Designing an antibody against a polymer-forming cytoskeletal protein

How does an antibody grip a surface where charged side chains lie beside hydrophobic strands and loops rich in glycine and proline? This site on a polymer-forming cytoskeletal protein from Oscillospiraceae poses that problem.

Target: MEQEAFINWERRSIIGARARLRGNIACPALEVYGEVAGEISAEGTVLLHPGARVTGSLRAGQVVLRPGAVLTKAQGGSL

Starting antibody Fv: VH: QVQLVQSGAEVKKPGASVKVSCKGSGYNFTLYVLHWVRQAPGQRLEWIGEILPLLNDPKYNQKFKGRVTLTVDISASTAYMELSSLRSEDTAVYYCAREEGVSPSEDDRPIWGQGTLVTVSS VL: DVVMTQSPLSLPVTPGEPASISCRSSQSLLAGSGYNLLNWYLQKPGQSPQLLIYGASNRLSGVPDRFSGSGSGTDFTLKISRVEAEDVGVYYCMQYYDDPFTFGQGTKVEIK

A model of the two together, with the target as the first chain:
Amino acid sequence: MEQEAFINWERRSIIGARARLRGNIACPALEVYGEVAGEISAEGTVLLHPGARVTGSLRAGQVVLRPGAVLTKAQGGSL
Amino acid sequence: QVQLVQSGAEVKKPGASVKVSCKGSGYNFTLYVLHWVRQAPGQRLEWIGEILPLLNDPKYNQKFKGRVTLTVDISASTAYMELSSLRSEDTAVYYCAREEGVSPSEDDRPIWGQGTLVTVSS
Amino acid sequence: DVVMTQSPLSLPVTPGEPASISCRSSQSLLAGSGYNLLNWYLQKPGQSPQLLIYGASNRLSGVPDRFSGSGSGTDFTLKISRVEAEDVGVYYCMQYYDDPFTFGQGTKVEIK
């Protein structure tokens, strides 16, 4: 759970605790410790660890939210 | 109705191993992280590790690395903690605890097992 | 390991009076999301620990509103506005920012 994102085509990608990514992520499975703004698409599990924040849309086989994780749908229209 | 029920007290000699069970009921066992925590007499709580049954990917307090193994049996909705090479300082009450999570009911609060006393003495 | 330091370690109180417990961490517990990864637990005599406050300041459903948590970063406080007999026990703070998760020494609250 470090500062960087590690993309792994065979099992899990990891967004480290200090990472702040904006954009889209497509991977088989994902663990998030840090922040992601954008679209996430995973065939398997997306696991949001304590203190993680995902803003945007999320498609996954399963989503697991741990305490203190925040999943917020991005607002539409002009802001 | 969410419950965690632990196995009974154990008395062990130094150098032996102990395996404590924690049976979960009333919820989807695979979707909640289970923690193991111990408390020696008169001492603070000490985190041993955690496991998410869905992923079966335990994390350990490095203090116990090499001596502790966390496993799950999903078909039995049961988690296990095995601690090997026991010493007298391992005498403690061992707890399993389900962390809070998403639930279709008001059962998303954390739940603790009743504790299992493990006594290590010669 | 993140060191959690509580004070006081013993807190005798008169029923109806306030209590305040301090918890300090050796590093910041503030996550990038803006949440402080710090919980407060009460262990009543002979019982398993129970969660009172999560994320430094959020009261768990069913916890009386006389309990409040505050603080951010490295300094945190649990307050009981009017201590009742049922509040006796040992209070622990716990950080879950970094592995291993660690607890404070505990603060024993008892009626004097």
């Amino acid at each position: 759970m470090e500062q960087e994102a590690f993309i792994n085509w065979e099992r899990r990608s990891i967004i480290g605790a200090r990472a702040r990514l904006r954009g889209n992520i497509a991977c088989p499975a994902l663990e998030v410790y840090g922040e992601v703004a954008g679209e996430i698409s995973a065939e398997g599990t997306v696991l949001l660890h304590p203190g993680a924040r995902v803003t945007g849309s999320l498609r996954a086989g399963q989503v697991v939210l741990r305490p203190g994780a925040v999943l917020t749908k991005a607002q539409g229209g002009s802001l | 109705q969410v419950q965690l029920v632990q196995s009974g007290a154990e008395v062990k000699k130094p150098g032996a191993s102990v395996k404590v069970s924690c049976k979960g009921s009333g919820y989807n066992f695979t979707l909640y992280v289970l923690h193991w925590v111990r408390q020696a007499p008169g001492q603070r709580l000490e985190w041993i590790g955690e496991i998410l049954p869905l992923l079966n990917d335990p994390k350990y307090n490095q203090k116990f690395k090499g001596r502790v193994t966390l496993t799950v049996d999903i078909s039995a909705s049961t988690a296990y903690m095995e601690l090997s090479s026991l010493r007298s300082e391992d005498t403690a009450v061992y707890y399993c605890a389900r962390e809070e999570g998403v639930s279709p009911s008001e059962d998303d609060r954390p739940i603790w097992g009743q504790g299992t006393l493990v006594t290590v003495s010669s | 390991d993140v060191v959690m330091t509580q004070s006081p370690l013993s807190l005798p109180v008169t029923p109806g009076e306030p209590a305040s417990i301090s918890c300090r961490s050796s590093q910041s517990l503030l996550a990038g999301s803006g949440y402080n990864l710090l919980n407060w637990y009460l262990q009543k005599p002979g019982q398993s620990p129970q969660l009172l406050i999560y994320g430094a300041s959020n009261r768990l459903s069913g916890v009386p509103d006389r309990f409040s948590g505050s603080g951010s970063g490295t300094d945190f406080t649990l307050k009981i506005s009017r201590v009742e007999a049922e509040d006796v026990g040992v209070y622990y703070c716990m950080q879950y920012y970094d592995d291993p998760f660690t607890f404070g020494q505990g603060t024993k609250v008892e009626i004097k």

All structures and binding effects here come from computation rather than experiment. Numbering runs sequentially along each chain. Each round is compared with the best design so far, and only changes described as kept carry forward.

Problem 1. Heavy-chain Val33, in CDR-H1, rests against target Arg66. What does V33I do?

Solution. Computed binding goes down, and no reliable bound structure emerges. The extra carbon may crowd the arginine.

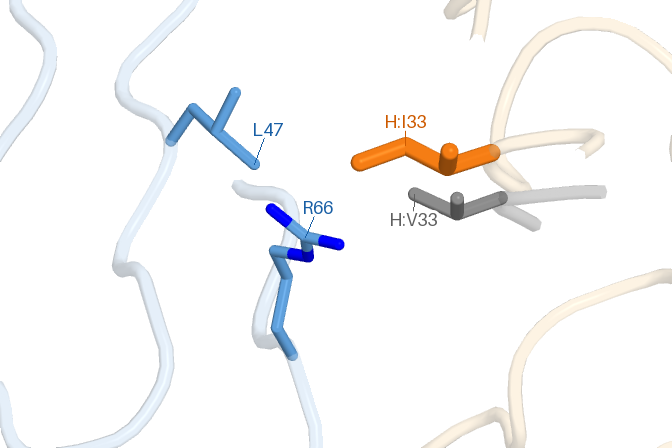
Heavy-chain V33I, with the old side chain gray, the new one orange, and target Leu47 and Arg66 blue. Only one of the repeated predictions is pictured each time, with dashes for its possible hydrogen bonds; a bond that most other predictions lack is treated as absent in the text.

Problem 2. Heavy-chain Leu52, in CDR-H2, touches target Leu47. How does L52W fare?

Solution. It is predicted to bind worse, with its placement uncertain. Tryptophan is probably too bulky against this strand.

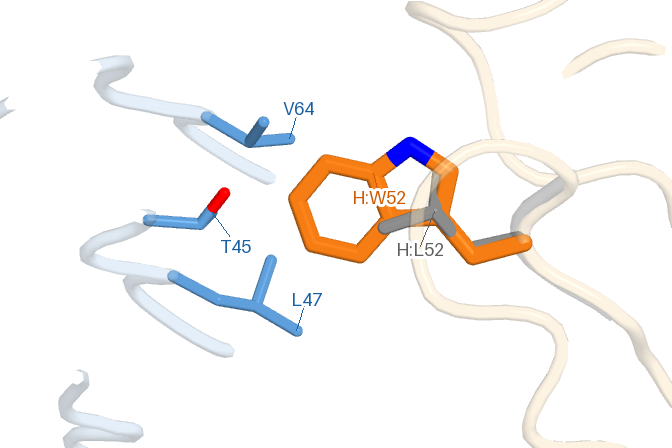
Heavy-chain L52W overlaid on the earlier complex, near target Thr45, Leu47 and Val64.

Problem 3. Heavy-chain Glu99, in CDR-H3, forms a salt bridge with target Arg66 and touches Pro67. What follows from E99L?

Solution. A predicted loss, without a dependable model of the complex. Leucine cannot pair with arginine's charge, which likely matters.

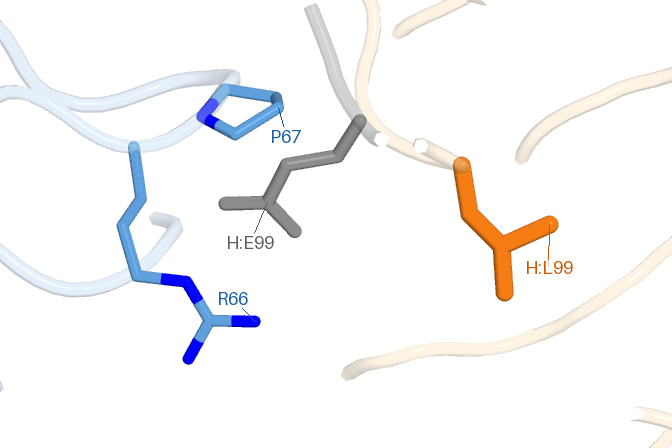
Heavy-chain E99L overlaid on the earlier complex, beside target Arg66 and Pro67.

Problem 4. Light-chain Ser33, in CDR-L1, nestles against target Gly51 and hydrogen-bonds to its backbone. What about S33M?

Solution. The change is predicted to be harmful, and the binding arrangement becomes unclear. Methionine lacks the hydroxyl and may not fit.

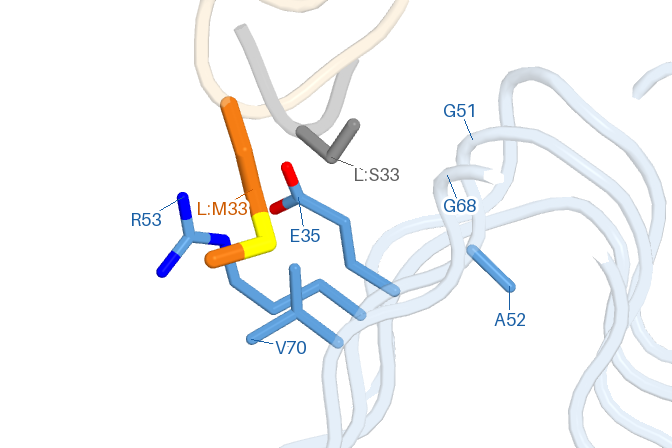
Light-chain S33M overlaid on the earlier complex, near target Gly51 and Gly68.

Problem 5. Heavy-chain Glu100, in CDR-H3, lies against target Pro67. Does reversing its charge with E100R matter?

Solution. Computed binding is about level, so glutamate stays. Arginine still touches Pro67, now joined by heavy-chain Val102, suggesting that this contact needs no particular charge.

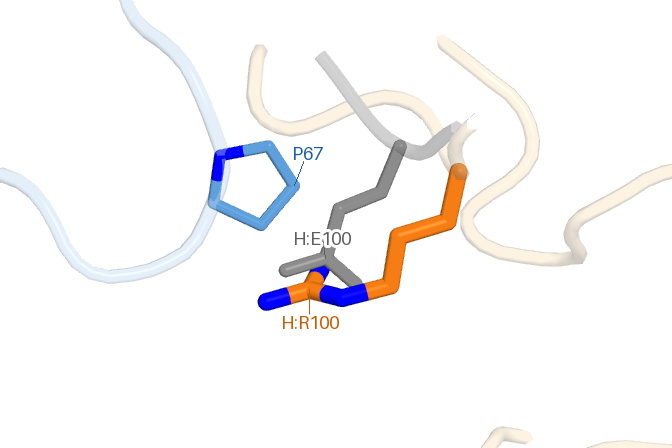
Heavy-chain E100R beside target Pro67.

Problem 6. Heavy-chain Val102, also in CDR-H3, contacts target Leu65. What does V102P bring?

Solution. A predicted gain, and the change is kept. Proline retains the Leu65 contact and may stiffen the loop in a suitable shape. Meanwhile, light-chain Ala31, Ser33 and Leu37 lose their packing against target Gly51, and Ser33 meets target Arg53.

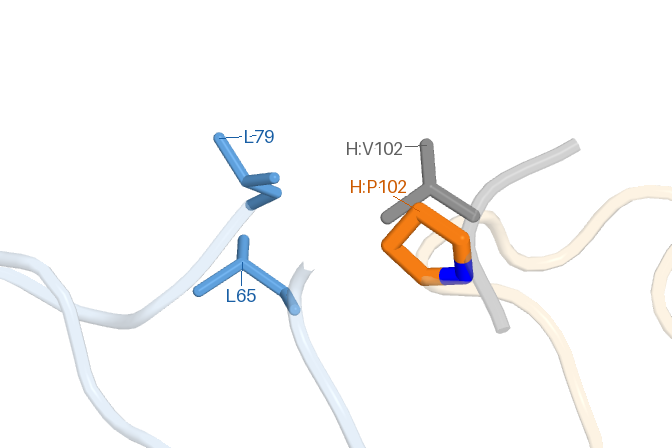
Heavy-chain V102P with target Leu65 and Leu79.

Problem 7. Heavy-chain Glu50, in CDR-H2, makes a salt bridge to target Arg66. What happens with E50T?

Solution. Computed binding goes down sharply, leaving no convincing complex. Short, neutral threonine presumably cannot replace the charge pair.

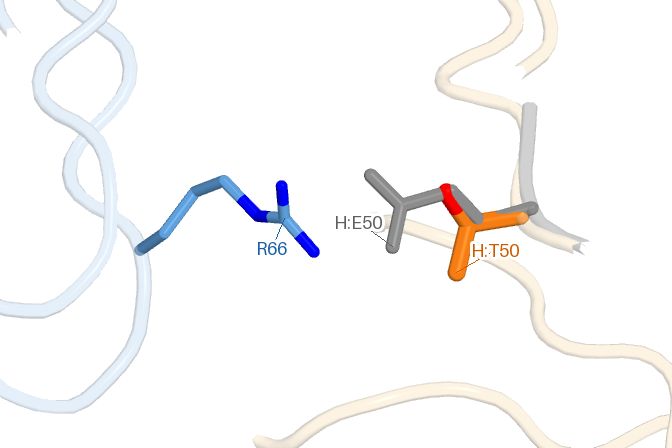
Heavy-chain E50T overlaid on the earlier complex, facing target Arg66.

Problem 8. Light-chain Gly32, in CDR-L1, only grazes target Glu35. How does G32M compare?

Solution. It is predicted to boost binding and is kept. Methionine reaches target Arg18, Arg20, Gly34 and Glu35, probably filling space along the charged residues' carbon stems. Light-chain Ala31 and Ser33 settle back against target Gly51, and Ser33 leaves Arg53 while gaining a backbone-to-backbone hydrogen bond with Gly51.

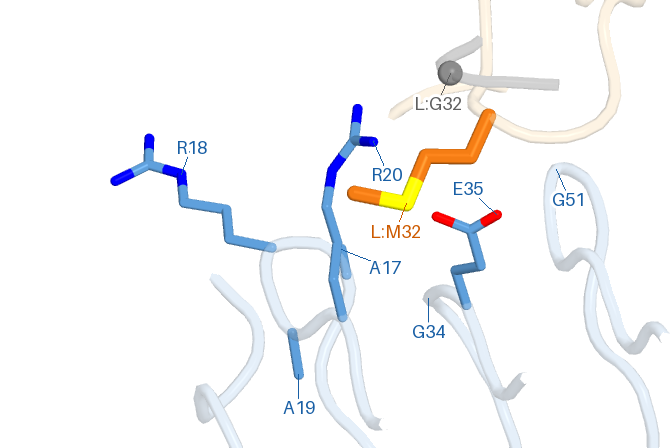
Light-chain G32M among target Arg18, Arg20, Gly34 and Glu35.

Problem 9. Light-chain Tyr96, in CDR-L3, leans on target Pro50 and Pro67. What is the effect of Y96G?

Solution. A large predicted loss, with no trustworthy placement. Aromatic rings pack well against prolines, and glycine likely leaves a hole.

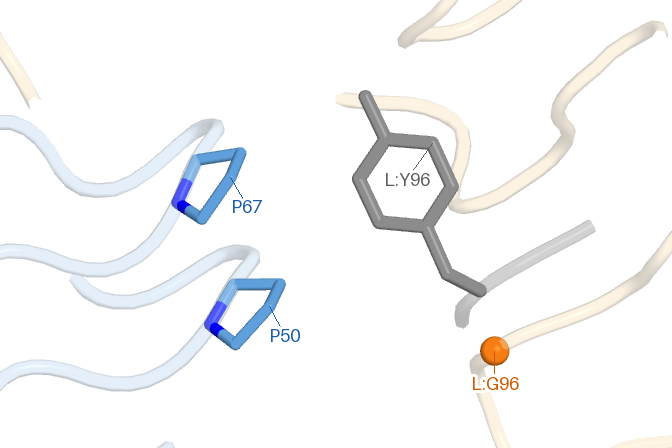
Light-chain Y96G with target Pro50 and Pro67.

Problem 10. Heavy-chain Asp57, in CDR-H2, forms a salt bridge with target Arg12 but sits near negatively charged Glu31. What does D57E do?

Solution. It is predicted to be harmless but no better, so aspartate stays. Both the attraction and the like-charge neighbor remain, which may explain the tie.

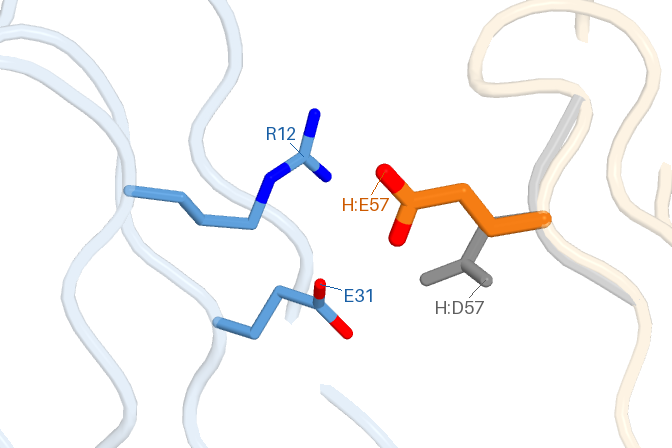
Heavy-chain D57E near target Arg12 and Glu31.

Problem 11. Heavy-chain Glu99 still pairs with target Arg66 and contacts Pro67. How does E99Y fare?

Solution. It is predicted to bind far worse, and its position on the target is unresolved. Together with the leucine round, this suggests that packing cannot substitute for negative charge here.

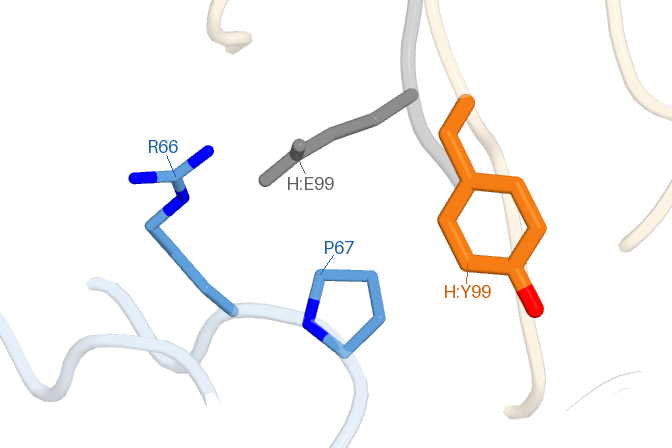
Heavy-chain E99Y overlaid on the earlier complex, beside target Arg66 and Pro67.

Problem 12. Heavy-chain Leu52 sits against target Leu47. Does switching to its isomer with L52I matter?

Solution. Computed binding goes down. Isoleucine touches target Val64 instead, and heavy-chain Leu31 loses contact with target Gln62. As with tryptophan, hydrophobicity seems insufficient without a matching shape.

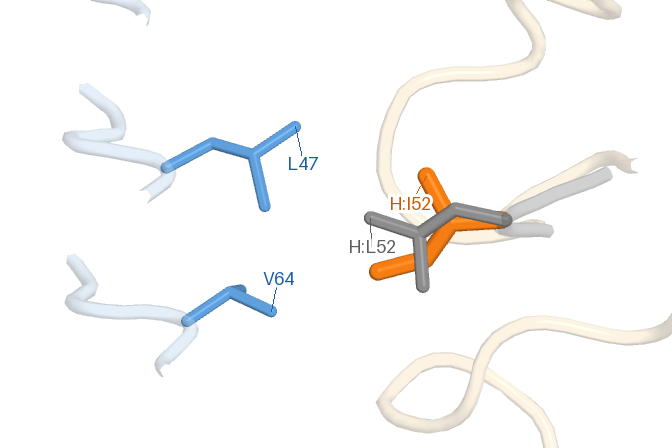
Heavy-chain L52I with target Leu47 and Val64.

Problem 13. Light-chain Tyr35, in CDR-L1, covers target Gly68 and Val70. What comes of Y35F?

Solution. Predicted binding is essentially unchanged, and tyrosine stays. Phenylalanine makes the same contacts, so the hydroxyl appears dispensable.

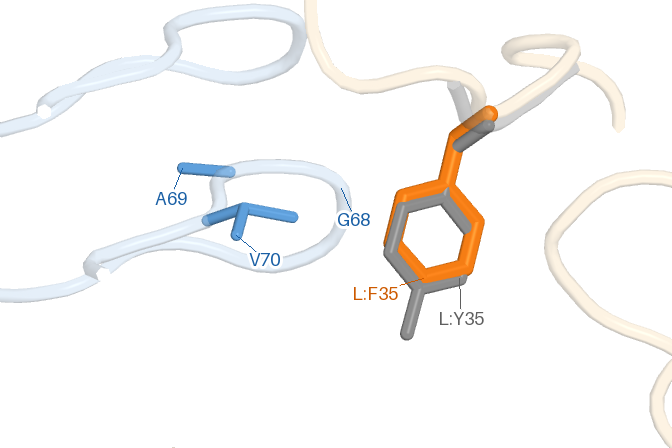
Light-chain Y35F beside target Gly68, Ala69 and Val70.

Problem 14. Light-chain Met32 lies across target Arg18, Arg20, Gly34 and Glu35. What about M32Q?

Solution. It is predicted to diminish binding. Glutamine trades that packing for a hydrogen bond to the backbone of target Ala17. Light-chain Ser33 loses target Ala69, while its backbone bonds to Arg53. The new polar contacts apparently do not repay the lost packing.

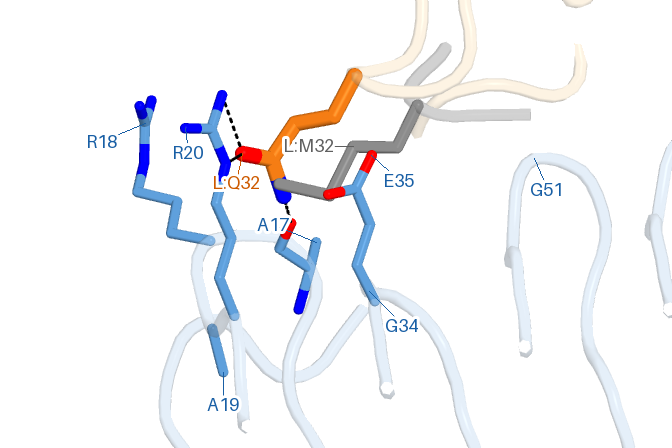
Light-chain M32Q among target Ala17, Arg18, Arg20 and Glu35.

Problem 15. Light-chain Ser33 now touches target Gly51, Ala69 and Val70, and hydrogen-bonds to the backbones of Gly51 and Gly68. What does S33F do?

Solution. Computed binding goes down steeply, and the complex cannot be modelled with confidence. The ring probably collides with these closely spaced loops.

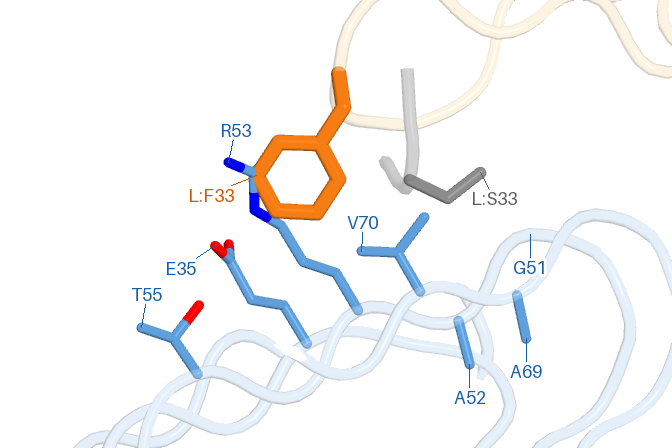
Light-chain S33F overlaid on the earlier complex, near target Gly51, Ala69 and Val70.

Problem 16. With light-chain Ser33 bonded to the same two target glycines, how does S33V compare?

Solution. The predicted loss is again large, with no clear bound arrangement. Even modest-sized valine fares poorly, suggesting that serine's small size, its hydroxyl or both are needed.

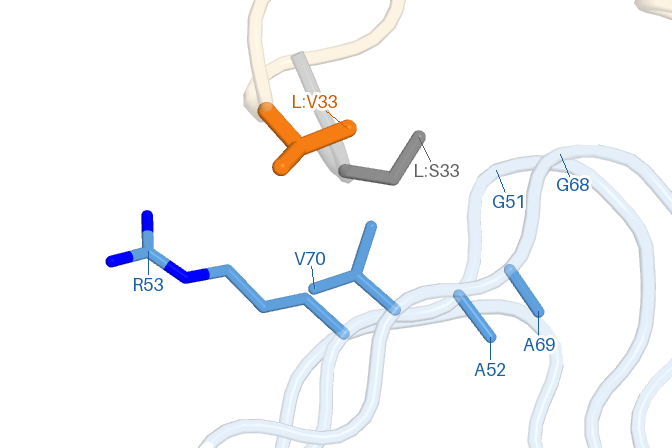
Light-chain S33V near target Gly51, Gly68, Ala69 and Val70.

Problem 17. Light-chain Met32 spans target Arg18, Arg20, Gly34 and Glu35. What follows from M32Y?

Solution. The variant is predicted to bind far worse. Tyrosine holds only the two arginines. Light-chain Ser33 gains contact with target Arg53 and bonds differently to Gly51, but loses its Gly51 packing and Gly68 hydrogen bond. The rigid ring may push its neighbor out of place.

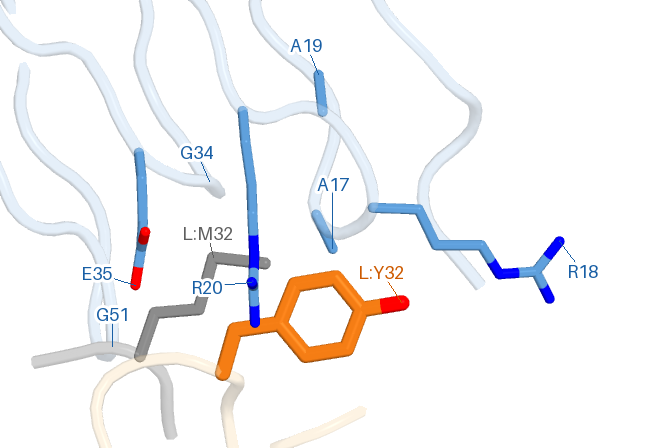
Light-chain M32Y among target Arg18, Arg20, Gly34 and Glu35.

Problem 18. Heavy-chain Glu100 rests on target Pro67. What happens with E100Q?

Solution. Computed binding goes up, and the change is kept. Glutamine only brushes Pro67, so contacts do not explain the gain. Since arginine ties with glutamate, this position may prefer a neutral residue.

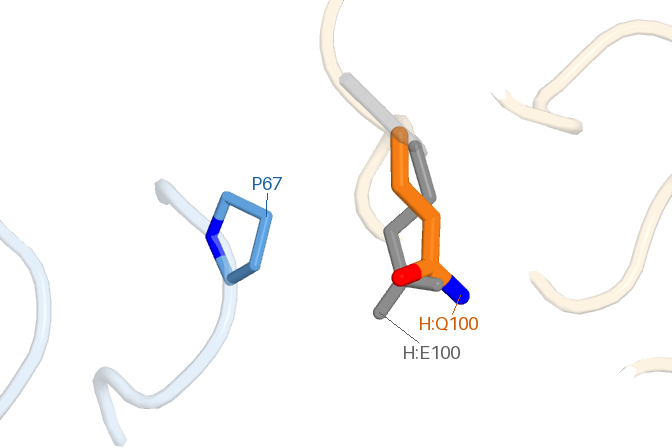
Heavy-chain E100Q beside target Pro67.

The best design overall combines heavy-chain E100Q/V102P with light-chain G32M and is predicted to bind far better than the start.

Final design: VH: QVQLVQSGAEVKKPGASVKVSCKGSGYNFTLYVLHWVRQAPGQRLEWIGEILPLLNDPKYNQKFKGRVTLTVDISASTAYMELSSLRSEDTAVYYCAREQGPSPSEDDRPIWGQGTLVTVSS VL: DVVMTQSPLSLPVTPGEPASISCRSSQSLLAMSGYNLLNWYLQKPGQSPQLLIYGASNRLSGVPDRFSGSGSGTDFTLKISRVEAEDVGVYYCMQYYDDPFTFGQGTKVEIK

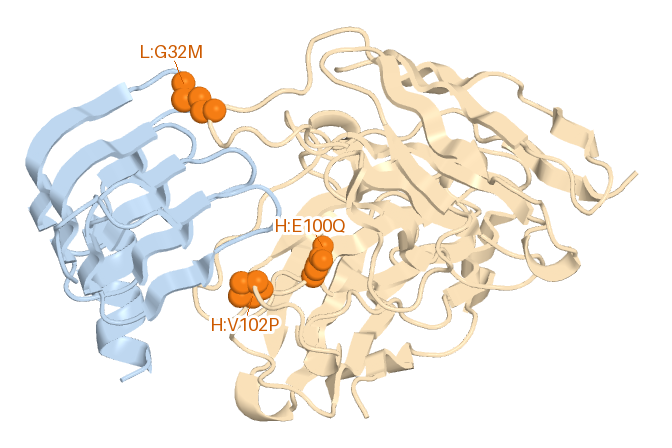
The final complex, with the target pale blue, the antibody pale orange, and heavy-chain E100Q/V102P and light-chain G32M as orange spheres.

What does this target want from a binder? The predictions favor two acidic partners for target Arg66, heavy-chain Glu50 and Glu99, with compact heavy-chain Val33 alongside. They also favor closely fitted nonpolar contacts: heavy-chain Leu52 on target Leu47 and Val64, heavy-chain Pro102 on target Leu65, and the ring of light-chain Tyr96 on target Pro50 and Pro67.

In CDR-L1, they favor flexible, hydrophobic Met32 next to small, hydrogen-bonding Ser33. Light-chain position 35 accepts tyrosine or phenylalanine, heavy-chain position 57 accepts either acid, and glutamine does best of those tried at heavy-chain position 100. The predictions argue against removing either acid from target Arg66, enlarging heavy-chain Val33, reshaping heavy-chain Leu52, stripping the ring from light-chain Tyr96, or disturbing the light-chain Met32 and Ser33 pair.